# Reading a Binder Interface, One Replacement at a Time

The target is a transcriptional antiterminator from *Caldibacillus debilis*; the chain shown may be one domain of it.

Target sequence: MIMRFQELTTRLELLQEQGLINEKVCRVTESVFEELARLVKKDSIEQAEMVFTHLPLALMRIVNGENIDRPDPFILEEMKRSEHFPVAETLVHFIEKLWEKSLPQGEKDFLYIHFINLLNINQGGDELEDCHRGTSGEEGDRRKN

Starting binder sequence: MDERERERRVRLIVALLRAAKQEIRAVKKRLDKKGGGNPRARRFILSYFKRDFLSWVHAVARDYGLEGDERVDYAVEKLLRVFDEQ

Modelled complex:
């Protein structure tokens, strides 16, 4: 499954209409999608639905003063070994900047997990040849940097 | 992949599934609180989450080299029951 920004906004509108999330949460979530798309250099993101359902609901838990148990510490240790952990940290800090306050550690831990798995799927298995002109994929050879 | 590494990855996926179950239960609770008895909206939203969850689990299992692993399949089956709870 692949998600573009329009599919995200449609999904968020549904969640908002059902009273599950509010307007601020929608805006933060949309900004995170745009930042992630920029970081992975794609306008469509594979398997994004879980992350972009989890994130707005996590933010609403915070708004509502609700808690969630922290994930098994084993998970966090495994995630910290990922080559994608620094990017996941950057995304969580980006969220905190938009949110204008720290997120509870349990919510941050789950976000690391989701972002790392998403990054693995969208960047794992392909060496990122940072080809700004990647649209010329017909060639089939390695693009420059 | 040796069996120690496979067991580690299975443990990780099972923990992730357990965490997703917590989220689904929280969503159900909020739908019941907000909707007050709109069963069509509730069912539509939950079927949407179920589809996303299954797609995600398959993709993660594939990424971890665990497609077809019986322990993962069993854990998925058990945790999917949360969608069928009234």
């Amino acid at each position: 499954m692949i998600m573009r920004f329009q599919e995200l906004t449609t999904r968020l509108e549904l969640l908002q209409e059902q009273g599950l999330i509010n307007e601020k949460v929608c805006r933060v979530t949309e900004s995170v999608f745009e930042e992630l798309a920029r970081l992975v250099k794609k306008d469509s993101i594979e398997q994004a639905e879980m992350v972009f359902t989890h994130l707005p609901l996590a933010l609403m838990r915070i708004v509502n003063g609700e808690n969630i148990d922290r994930p098994d510490p084993f998970i966090l240790e495994e995630m910290k070994r990922s080559e994608h952990f620094p990017v996941a940290e950057t995304l969580v800090h980006f969220i905190e900047k938009l949110w204008e306050k720290s997120l509870p550690q349990g919510e941050k831990d789950f976000l690391y997990i989701h972002f790392i798995n998403l990054l693995n799927i969208n960047q794992g298995g392909d060496e990122l040849e940072d080809c700004h002109r990647g649209t010329s994929g017909e060639e089939g050879d390695r693009r420059k940097n | 992949m040796d069996e120690r590494e496979r067991e580690r990855r299975v443990r990780l996926i099972v923990a992730l599934l357990r965490a997703a179950k917590q989220e689904i239960r929280a969503v159900k609770k909020r739908l019941d609180k907000k909707g007050g008895g709109n069963p069509r909206a509730r069912r539509f939203i939950l079927s949407y989450f179920k589809r996303d969850f299954l797609s995600w689990v398959h993709a993660v299992a594939r990424d971890y080299g665990l497609e077809g692993d019986e322990r993962v399949d069993y854990a998925v089956e058990k945790l999917l029951r949360v969608f069928d709870e009234q």

Every structure and every binding outcome below was computed; none was measured.

## 1. V60S

Affinity of the binder for the target following V60S, with the incumbent (here the starting design) as reference, is predicted to decrease. Binder Val60 sits on helix 2 and packs against the target's Asn117. Ser60 only grazes that residue. Serine is smaller and more polar, so a likely reason is lost packing. The incumbent stays.

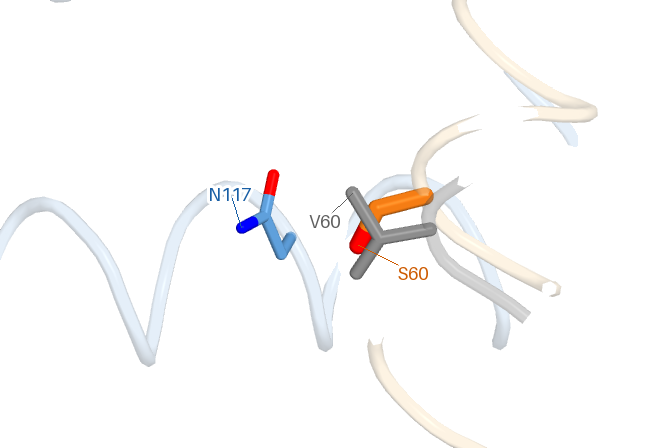
V60S at binder position 60, with the old side chain in gray, the new one in orange and target Asn117 in blue. The close-ups each come from a single predicted structure, whose polar contacts are dashed; the text follows the consensus of the predictions, so the two can differ.

## 2. A59G

The A59G substitution is predicted to reduce affinity for the target. Binder Ala59, next along helix 2, rests on the target's Gln47. Gly59 has no side chain to offer and holds no lasting contact, which may be the cost. Nearby, binder Ser55 also loses its packing on target Met1. The starting design remains the incumbent.

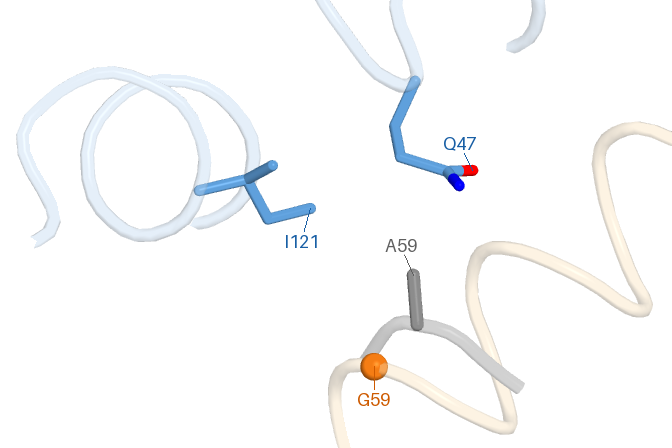
A59G at binder position 59, shown with target residues Gln47 and Ile121.

## 3. L12N + Q22A + I45L

Variant L12N + Q22A + I45L, scored against the target: a large predicted loss in affinity. On helix 1, binder Leu12 packs on the target's Phe74, Ile75, Glu78 and Met79; Asn12 keeps only Phe74 and Ile75. Gln22, also on helix 1, lightly touches Ile68, Asp69 and Phe110, and Ala22 loses even that. On helix 2, Leu45 keeps Ile45's contacts with Leu14 and Gln18. Ser55 again loses Met1. Placing a polar asparagine in a largely hydrophobic patch probably hurts, but the three replacements came together, so the blame cannot be divided. None is carried forward.

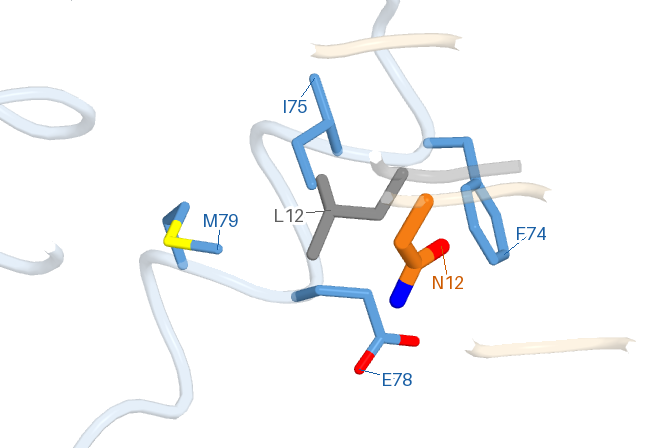
L12N at binder position 12, shown with target residues Phe74, Ile75, Glu78 and Met79.

## 4. D63K

Binding strength for the D63K variant is predicted to be lower than for the incumbent. Binder Asp63, late in helix 2, makes only slight contact with target Asn120. Lys63 appears to do more: its side chain hydrogen-bonds to the backbone of Asn120 and packs on Gly124. Elsewhere, binder Leu12 loses target Phe74. The local contacts do not explain the drop, a reminder that more contacts need not mean better binding. The incumbent is unchanged.

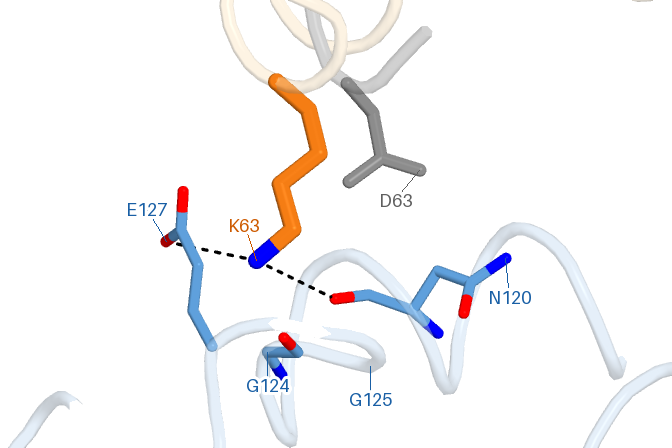
D63K at binder position 63, shown with target residues Asn120, Gly124, Gly125 and Glu127.

## 5. R8K

Next to the incumbent, the R8K variant is predicted to bind the target about equally well. Binder Arg8, near the start of helix 1, packs on target Phe74 and forms a salt bridge with Glu78, though target Arg81 lies close by with the same charge. Lys8 keeps the packing and the salt bridge. Either positive side chain seems able to answer Glu78. With no gain, Arg8 stays.

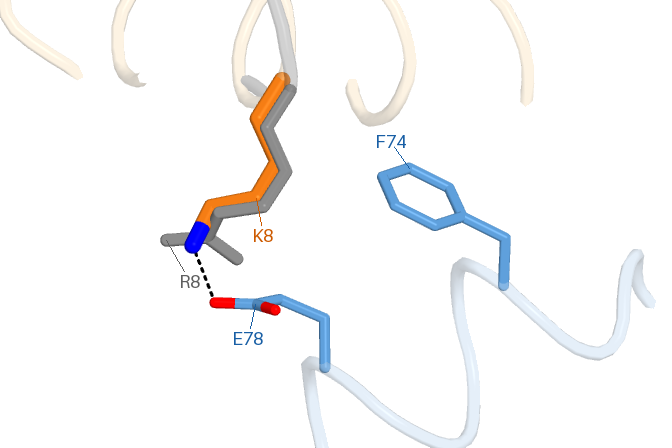
R8K at binder position 8, shown with target residues Phe74 and Glu78.

## 6. R8G

Honestly, the R8G mutant looks like a step backward, as far as the prediction goes. This is the same helix 1 position, but Gly8 has neither charge nor side chain, and it makes no stable contact with the target. Both the packing on Phe74 and the salt bridge with Glu78 disappear. Set beside R8K, this suggests that a long, positive side chain matters more here than its exact identity. Arg8 is retained.

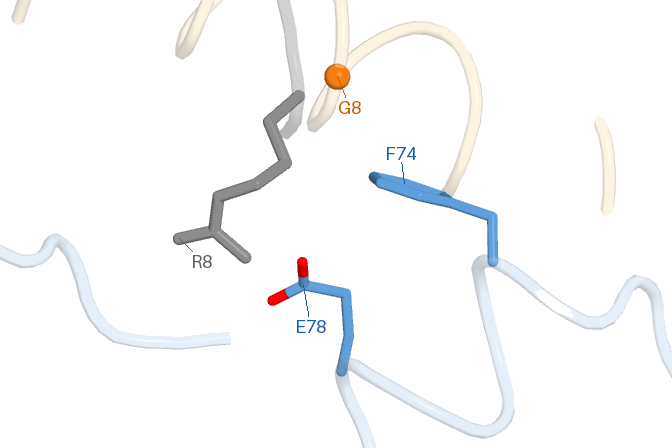
R8G at binder position 8, shown with target residues Phe74 and Glu78.

## 7. L16Y

With the incumbent as reference, affinity for the target is predicted to fall following L16Y. Binder Leu16, midway along helix 1, packs on target Ile75. Tyr16 keeps that contact and adds Ile113. Elsewhere, binder Arg18 gains a salt bridge with target Asp72, and binder Trp56 packs on Asn117. Nothing in these contacts accounts for the loss; tyrosine's greater bulk and polarity may suit the site poorly. Leu16 stays.

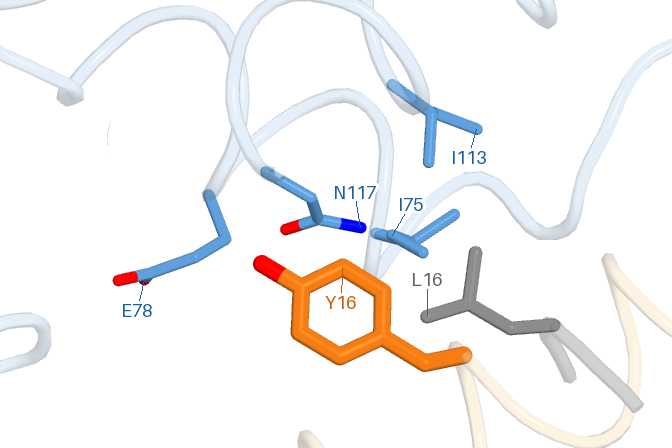
L16Y at binder position 16, shown with target residues Ile75, Glu78, Ile113 and Asn117.

## 8. E23A

The E23A substitution is predicted to reduce affinity for the target severely. Binder Glu23, on helix 1, packs on target His54 and hydrogen-bonds to it. Ala23 cannot replace that polar interaction, and the model no longer settles on a binding arrangement it can trust. Losing the acidic group is the likely cause, although without a reliable arrangement the new contacts cannot be read. Glu23 is kept.

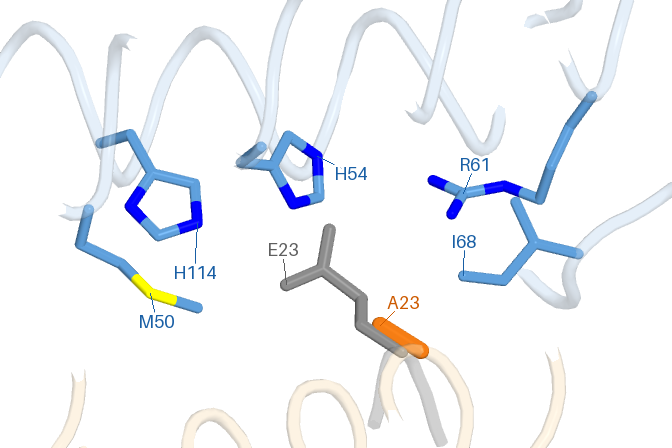
E23A at binder position 23, shown with target residues Met50, His54, Arg61, Ile68 and His114.

## 9. D52W

Variant D52W, scored against the target: a large predicted loss in affinity. Binder Asp52, on helix 2, forms a salt bridge with target Arg11 and packs on Glu49. Trp52 still packs on Glu49, but it is uncharged and cannot pair with Arg11, a plausible reason for the fall. Binder Val27 gains target Leu57, while binder Leu16 loses Ile75. Asp52 remains.

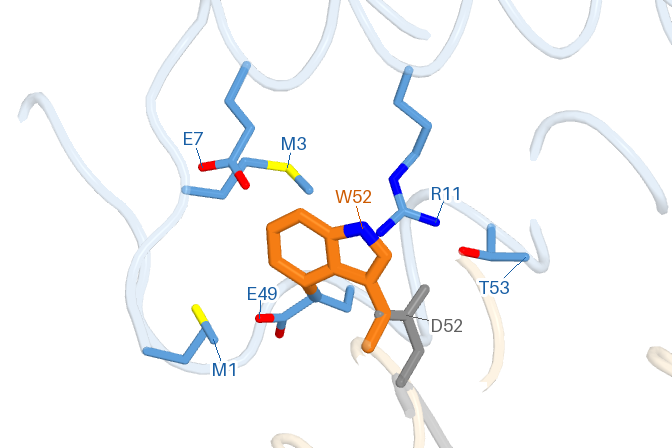
D52W at binder position 52, shown with target residues Met1, Met3, Glu7, Arg11, Glu49 and Thr53.

## 10. Y64F

Binding strength for the Y64F variant is predicted to be lower than for the incumbent. Binder Tyr64, near the end of helix 2, lightly touches target Met79 and Asn117. Phe64 differs only by lacking the hydroxyl, yet holds neither contact. The lost polarity beside Asn117 may matter. New packing elsewhere, by binder Val27 on Leu57 and Ile45 on Leu20, does not rescue the prediction. Tyr64 stays.

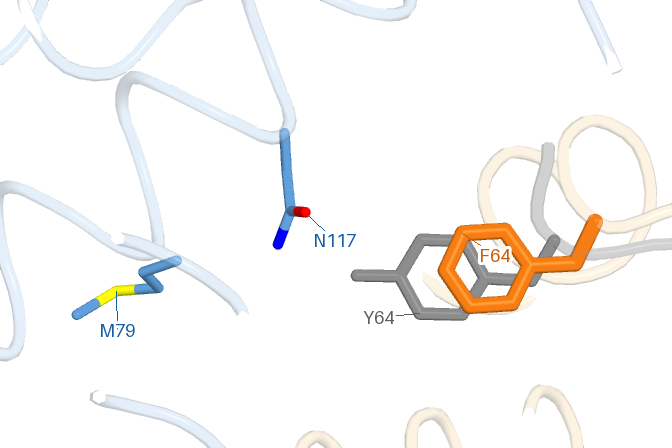
Y64F at binder position 64, shown with target residues Met79 and Asn117.

## 11. S55T

Next to the incumbent, the S55T variant is predicted to bind the target worse. Binder Ser55, on helix 2, packs on target Met1 and hydrogen-bonds to Gln47. Thr55 keeps a hydroxyl but merely brushes both residues. Its extra methyl group may be too much for a close-fitting spot. Binder Val27 again gains Leu57, without apparent benefit. Ser55 is retained.

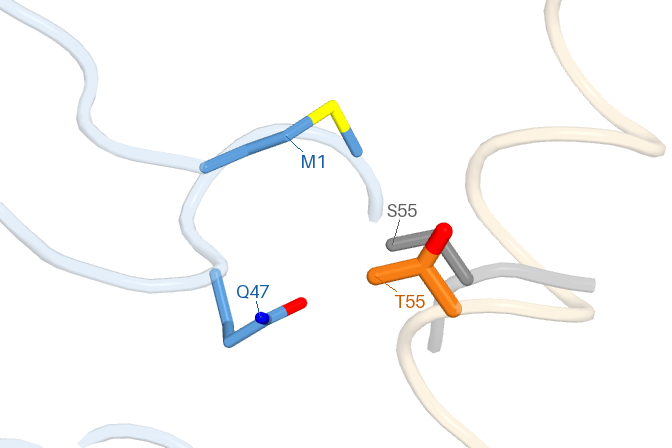
S55T at binder position 55, shown with target residues Met1 and Gln47.

## 12. R11V

Honestly, the R11V mutant looks like a step backward in the prediction. Binder Arg11, on helix 1, packs on target Phe74, and so does Val11. What vanishes is the positive charge, in a region where the target offers acidic Asp72 and Glu78; that may be the cost. Binder Leu12 also loses Phe74 and Leu16 loses Ile75, while Val27 gains Leu57. Arg11 stays.

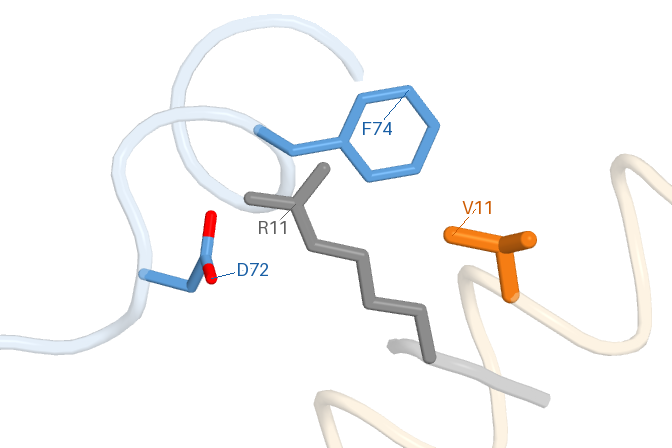
R11V at binder position 11, shown with target residues Asp72 and Phe74.

## 13. Y48M

Affinity of the binder for the target following Y48M, with the incumbent as reference, is predicted to increase. Binder Tyr48, on helix 2, packs on target Arg11. Met48 keeps that contact and adds Leu14, a natural partner for a hydrophobic side chain, which may explain the gain. Binder Val27 also packs on Leu57, and Ile45 on Leu20. Y48M is carried forward, and the design containing it becomes the incumbent.

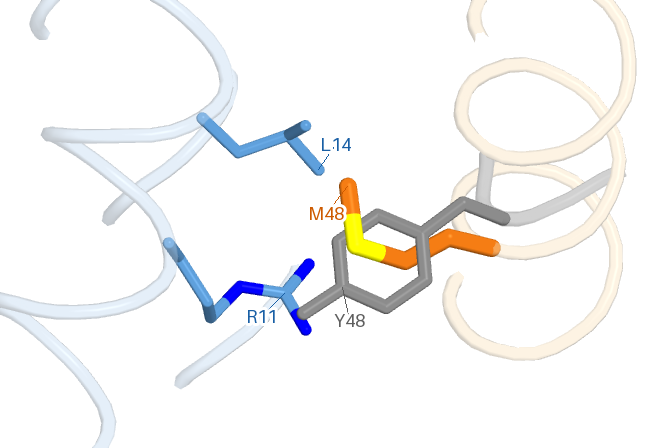
Y48M at binder position 48, shown with target residues Arg11 and Leu14.

## 14. W56F

The W56F substitution is predicted to be roughly neutral with respect to affinity for the target. Binder Trp56, on helix 2, packs on target Met50, and its backbone hydrogen-bonds to Gln47. Phe56 keeps both and also packs on Gln47, Val51, Asn117, Leu118 and Ile121. Binder Arg51 gains Met1. Why so many added contacts bring no predicted gain is not clear from the structure. The incumbent keeps Trp56.

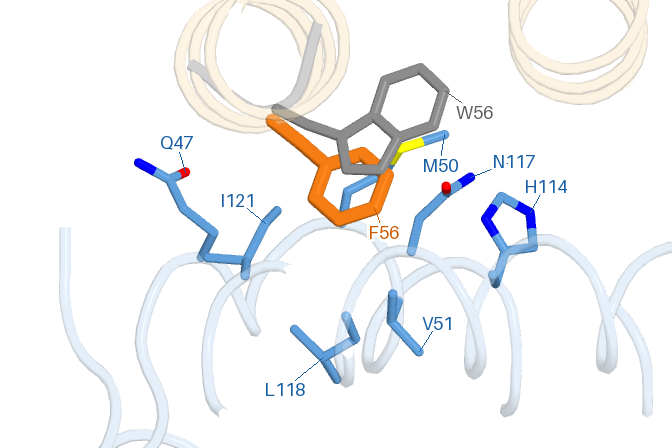
W56F at binder position 56, shown with target residues Gln47, Met50, Val51, His114, Asn117, Leu118 and Ile121.

## 15. E23D

Variant E23D, scored against the target: a large predicted gain in affinity. In the incumbent, binder Glu23 contacts target His54 through packing and a hydrogen bond, and forms a salt bridge with Arg61. Asp23 preserves all of this and adds packing on Leu57. The whole binder also shifts: Arg11 gains a salt bridge with Glu78, Leu12 trades Ile75 for Asn117, Leu16 reaches His114, and Ser55 loses Met1 and Gln47. The shorter acid may fit better here, though the shift makes any single cause uncertain. E23D joins Y48M in the new incumbent.

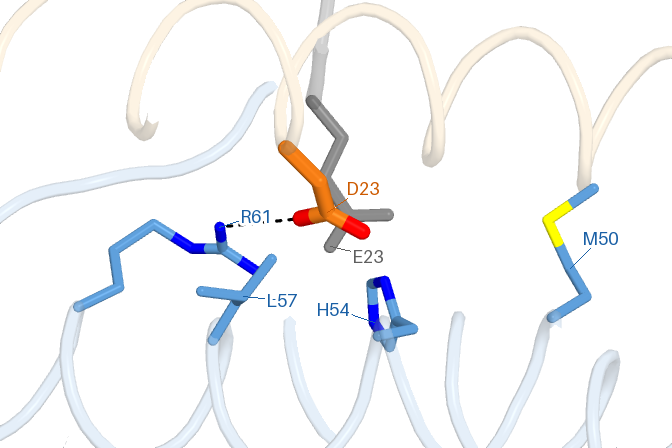
E23D at binder position 23, shown with target residues Met50, His54, Leu57 and Arg61.

## 16. R4Y + R51A + W56F

Binding strength for the R4Y + R51A + W56F variant is predicted to be higher than for the incumbent. Binder position 4, on helix 1, has no stable target contact before or after. On helix 2, Arg51 has none either, and Ala51 just touches Met1. Phe56 keeps Trp56's packing on Gln47 and Met50 and adds Val51, Asn117, Leu118 and Ile121. Elsewhere, Leu12 regains Phe74 and Glu78 but loses Asn117, as does Leu16; Arg11 loses its Glu78 salt bridge, and Arg8 again sits near like-charged Arg81. The smaller aromatic ring may settle better among these residues, but the gain belongs to the trio. All three replacements are carried forward.

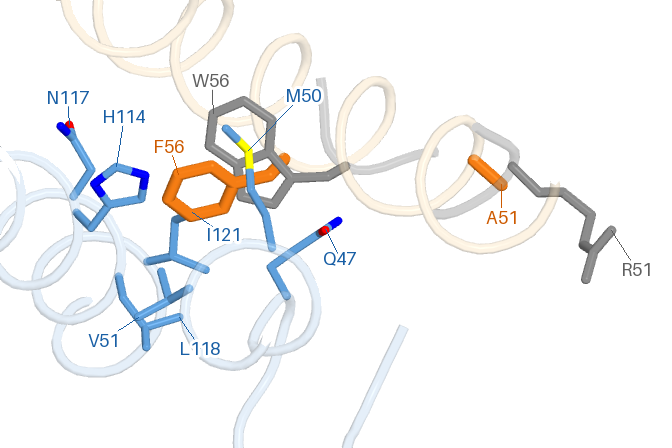
W56F and R51A on binder helix 2, shown with target residues Gln47, Met50, Val51, His114, Asn117, Leu118 and Ile121.

## 17. F53L

Next to the incumbent, the F53L variant is predicted to bind the target about equally well. Binder Phe53, on helix 2, packs on target Met50 and Thr53; Leu53 keeps only Met50. Phe49 gains Met50 but loses Leu15, as does Ile45, and the backbone of Phe56 gains a hydrogen bond to Gln47. These mixed changes may roughly cancel. Phe53 is kept.

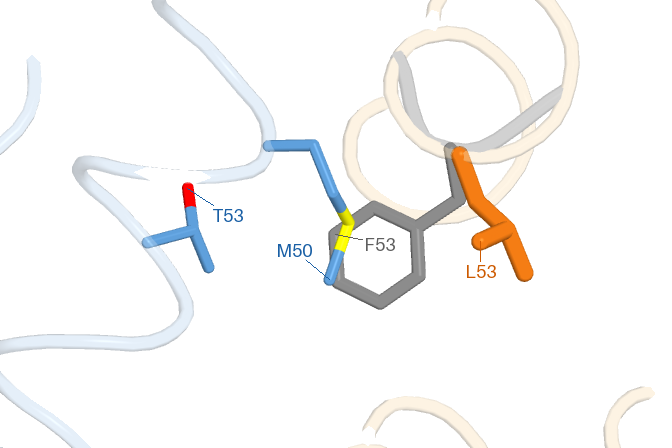
F53L at binder position 53, shown with target residues Met50 and Thr53.

## The best design

The overall best is the incumbent from the sixteenth trial, carrying R4Y + E23D + Y48M + R51A + W56F. Its predicted affinity is far above that of the starting design.

Final binder sequence: MDEYERERRVRLIVALLRAAKQDIRAVKKRLDKKGGGNPRARRFILSMFKADFLSFVHAVARDYGLEGDERVDYAVEKLLRVFDEQ

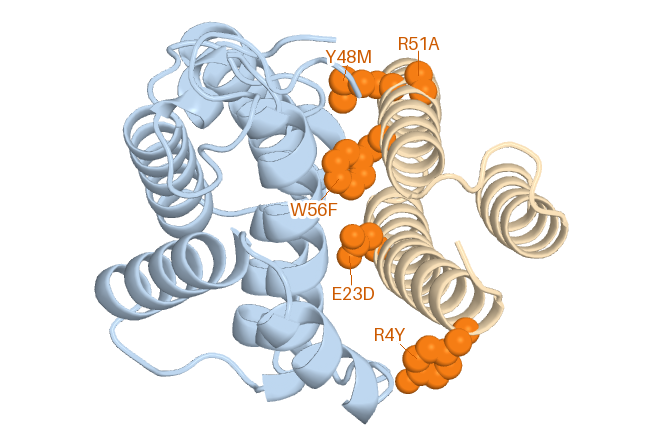
The whole final complex, with the target in pale blue, the binder in pale orange and the side chains that differ from the start as orange spheres.

## What this target wants from a binder

The predictions favor an acid at binder position 23, facing target His54 and Arg61: aspartate ahead of glutamate, and alanine far behind. They also favor opposite charges elsewhere: arginine or lysine at position 8 for Glu78, arginine rather than valine at position 11 near Asp72 and Glu78, and aspartate rather than tryptophan at position 52 for Arg11.

Between these charges, the interface seems to want hydrophobic side chains of the right size. Leucine is favored over tyrosine at position 16, methionine over tyrosine at 48, and valine over serine at 60. Leucine at position 12 looks valuable, but asparagine was tried there only alongside other replacements. Position 53 tolerates phenylalanine or leucine. Position 56 accepts tryptophan or phenylalanine; phenylalanine is neutral alone and part of a favorable trio later, so its own contribution remains open.

Small details count along helix 2. The predictions favor serine over threonine at 55, alanine over glycine at 59, aspartate over lysine at 63, and tyrosine over phenylalanine at 64. The things to avoid are removing a charge that has a partner, trimming side chains that pack, and adding bulk where the fit is close. A longer contact list is no guarantee either: D63K and L16Y both gained contacts and were still predicted to bind worse.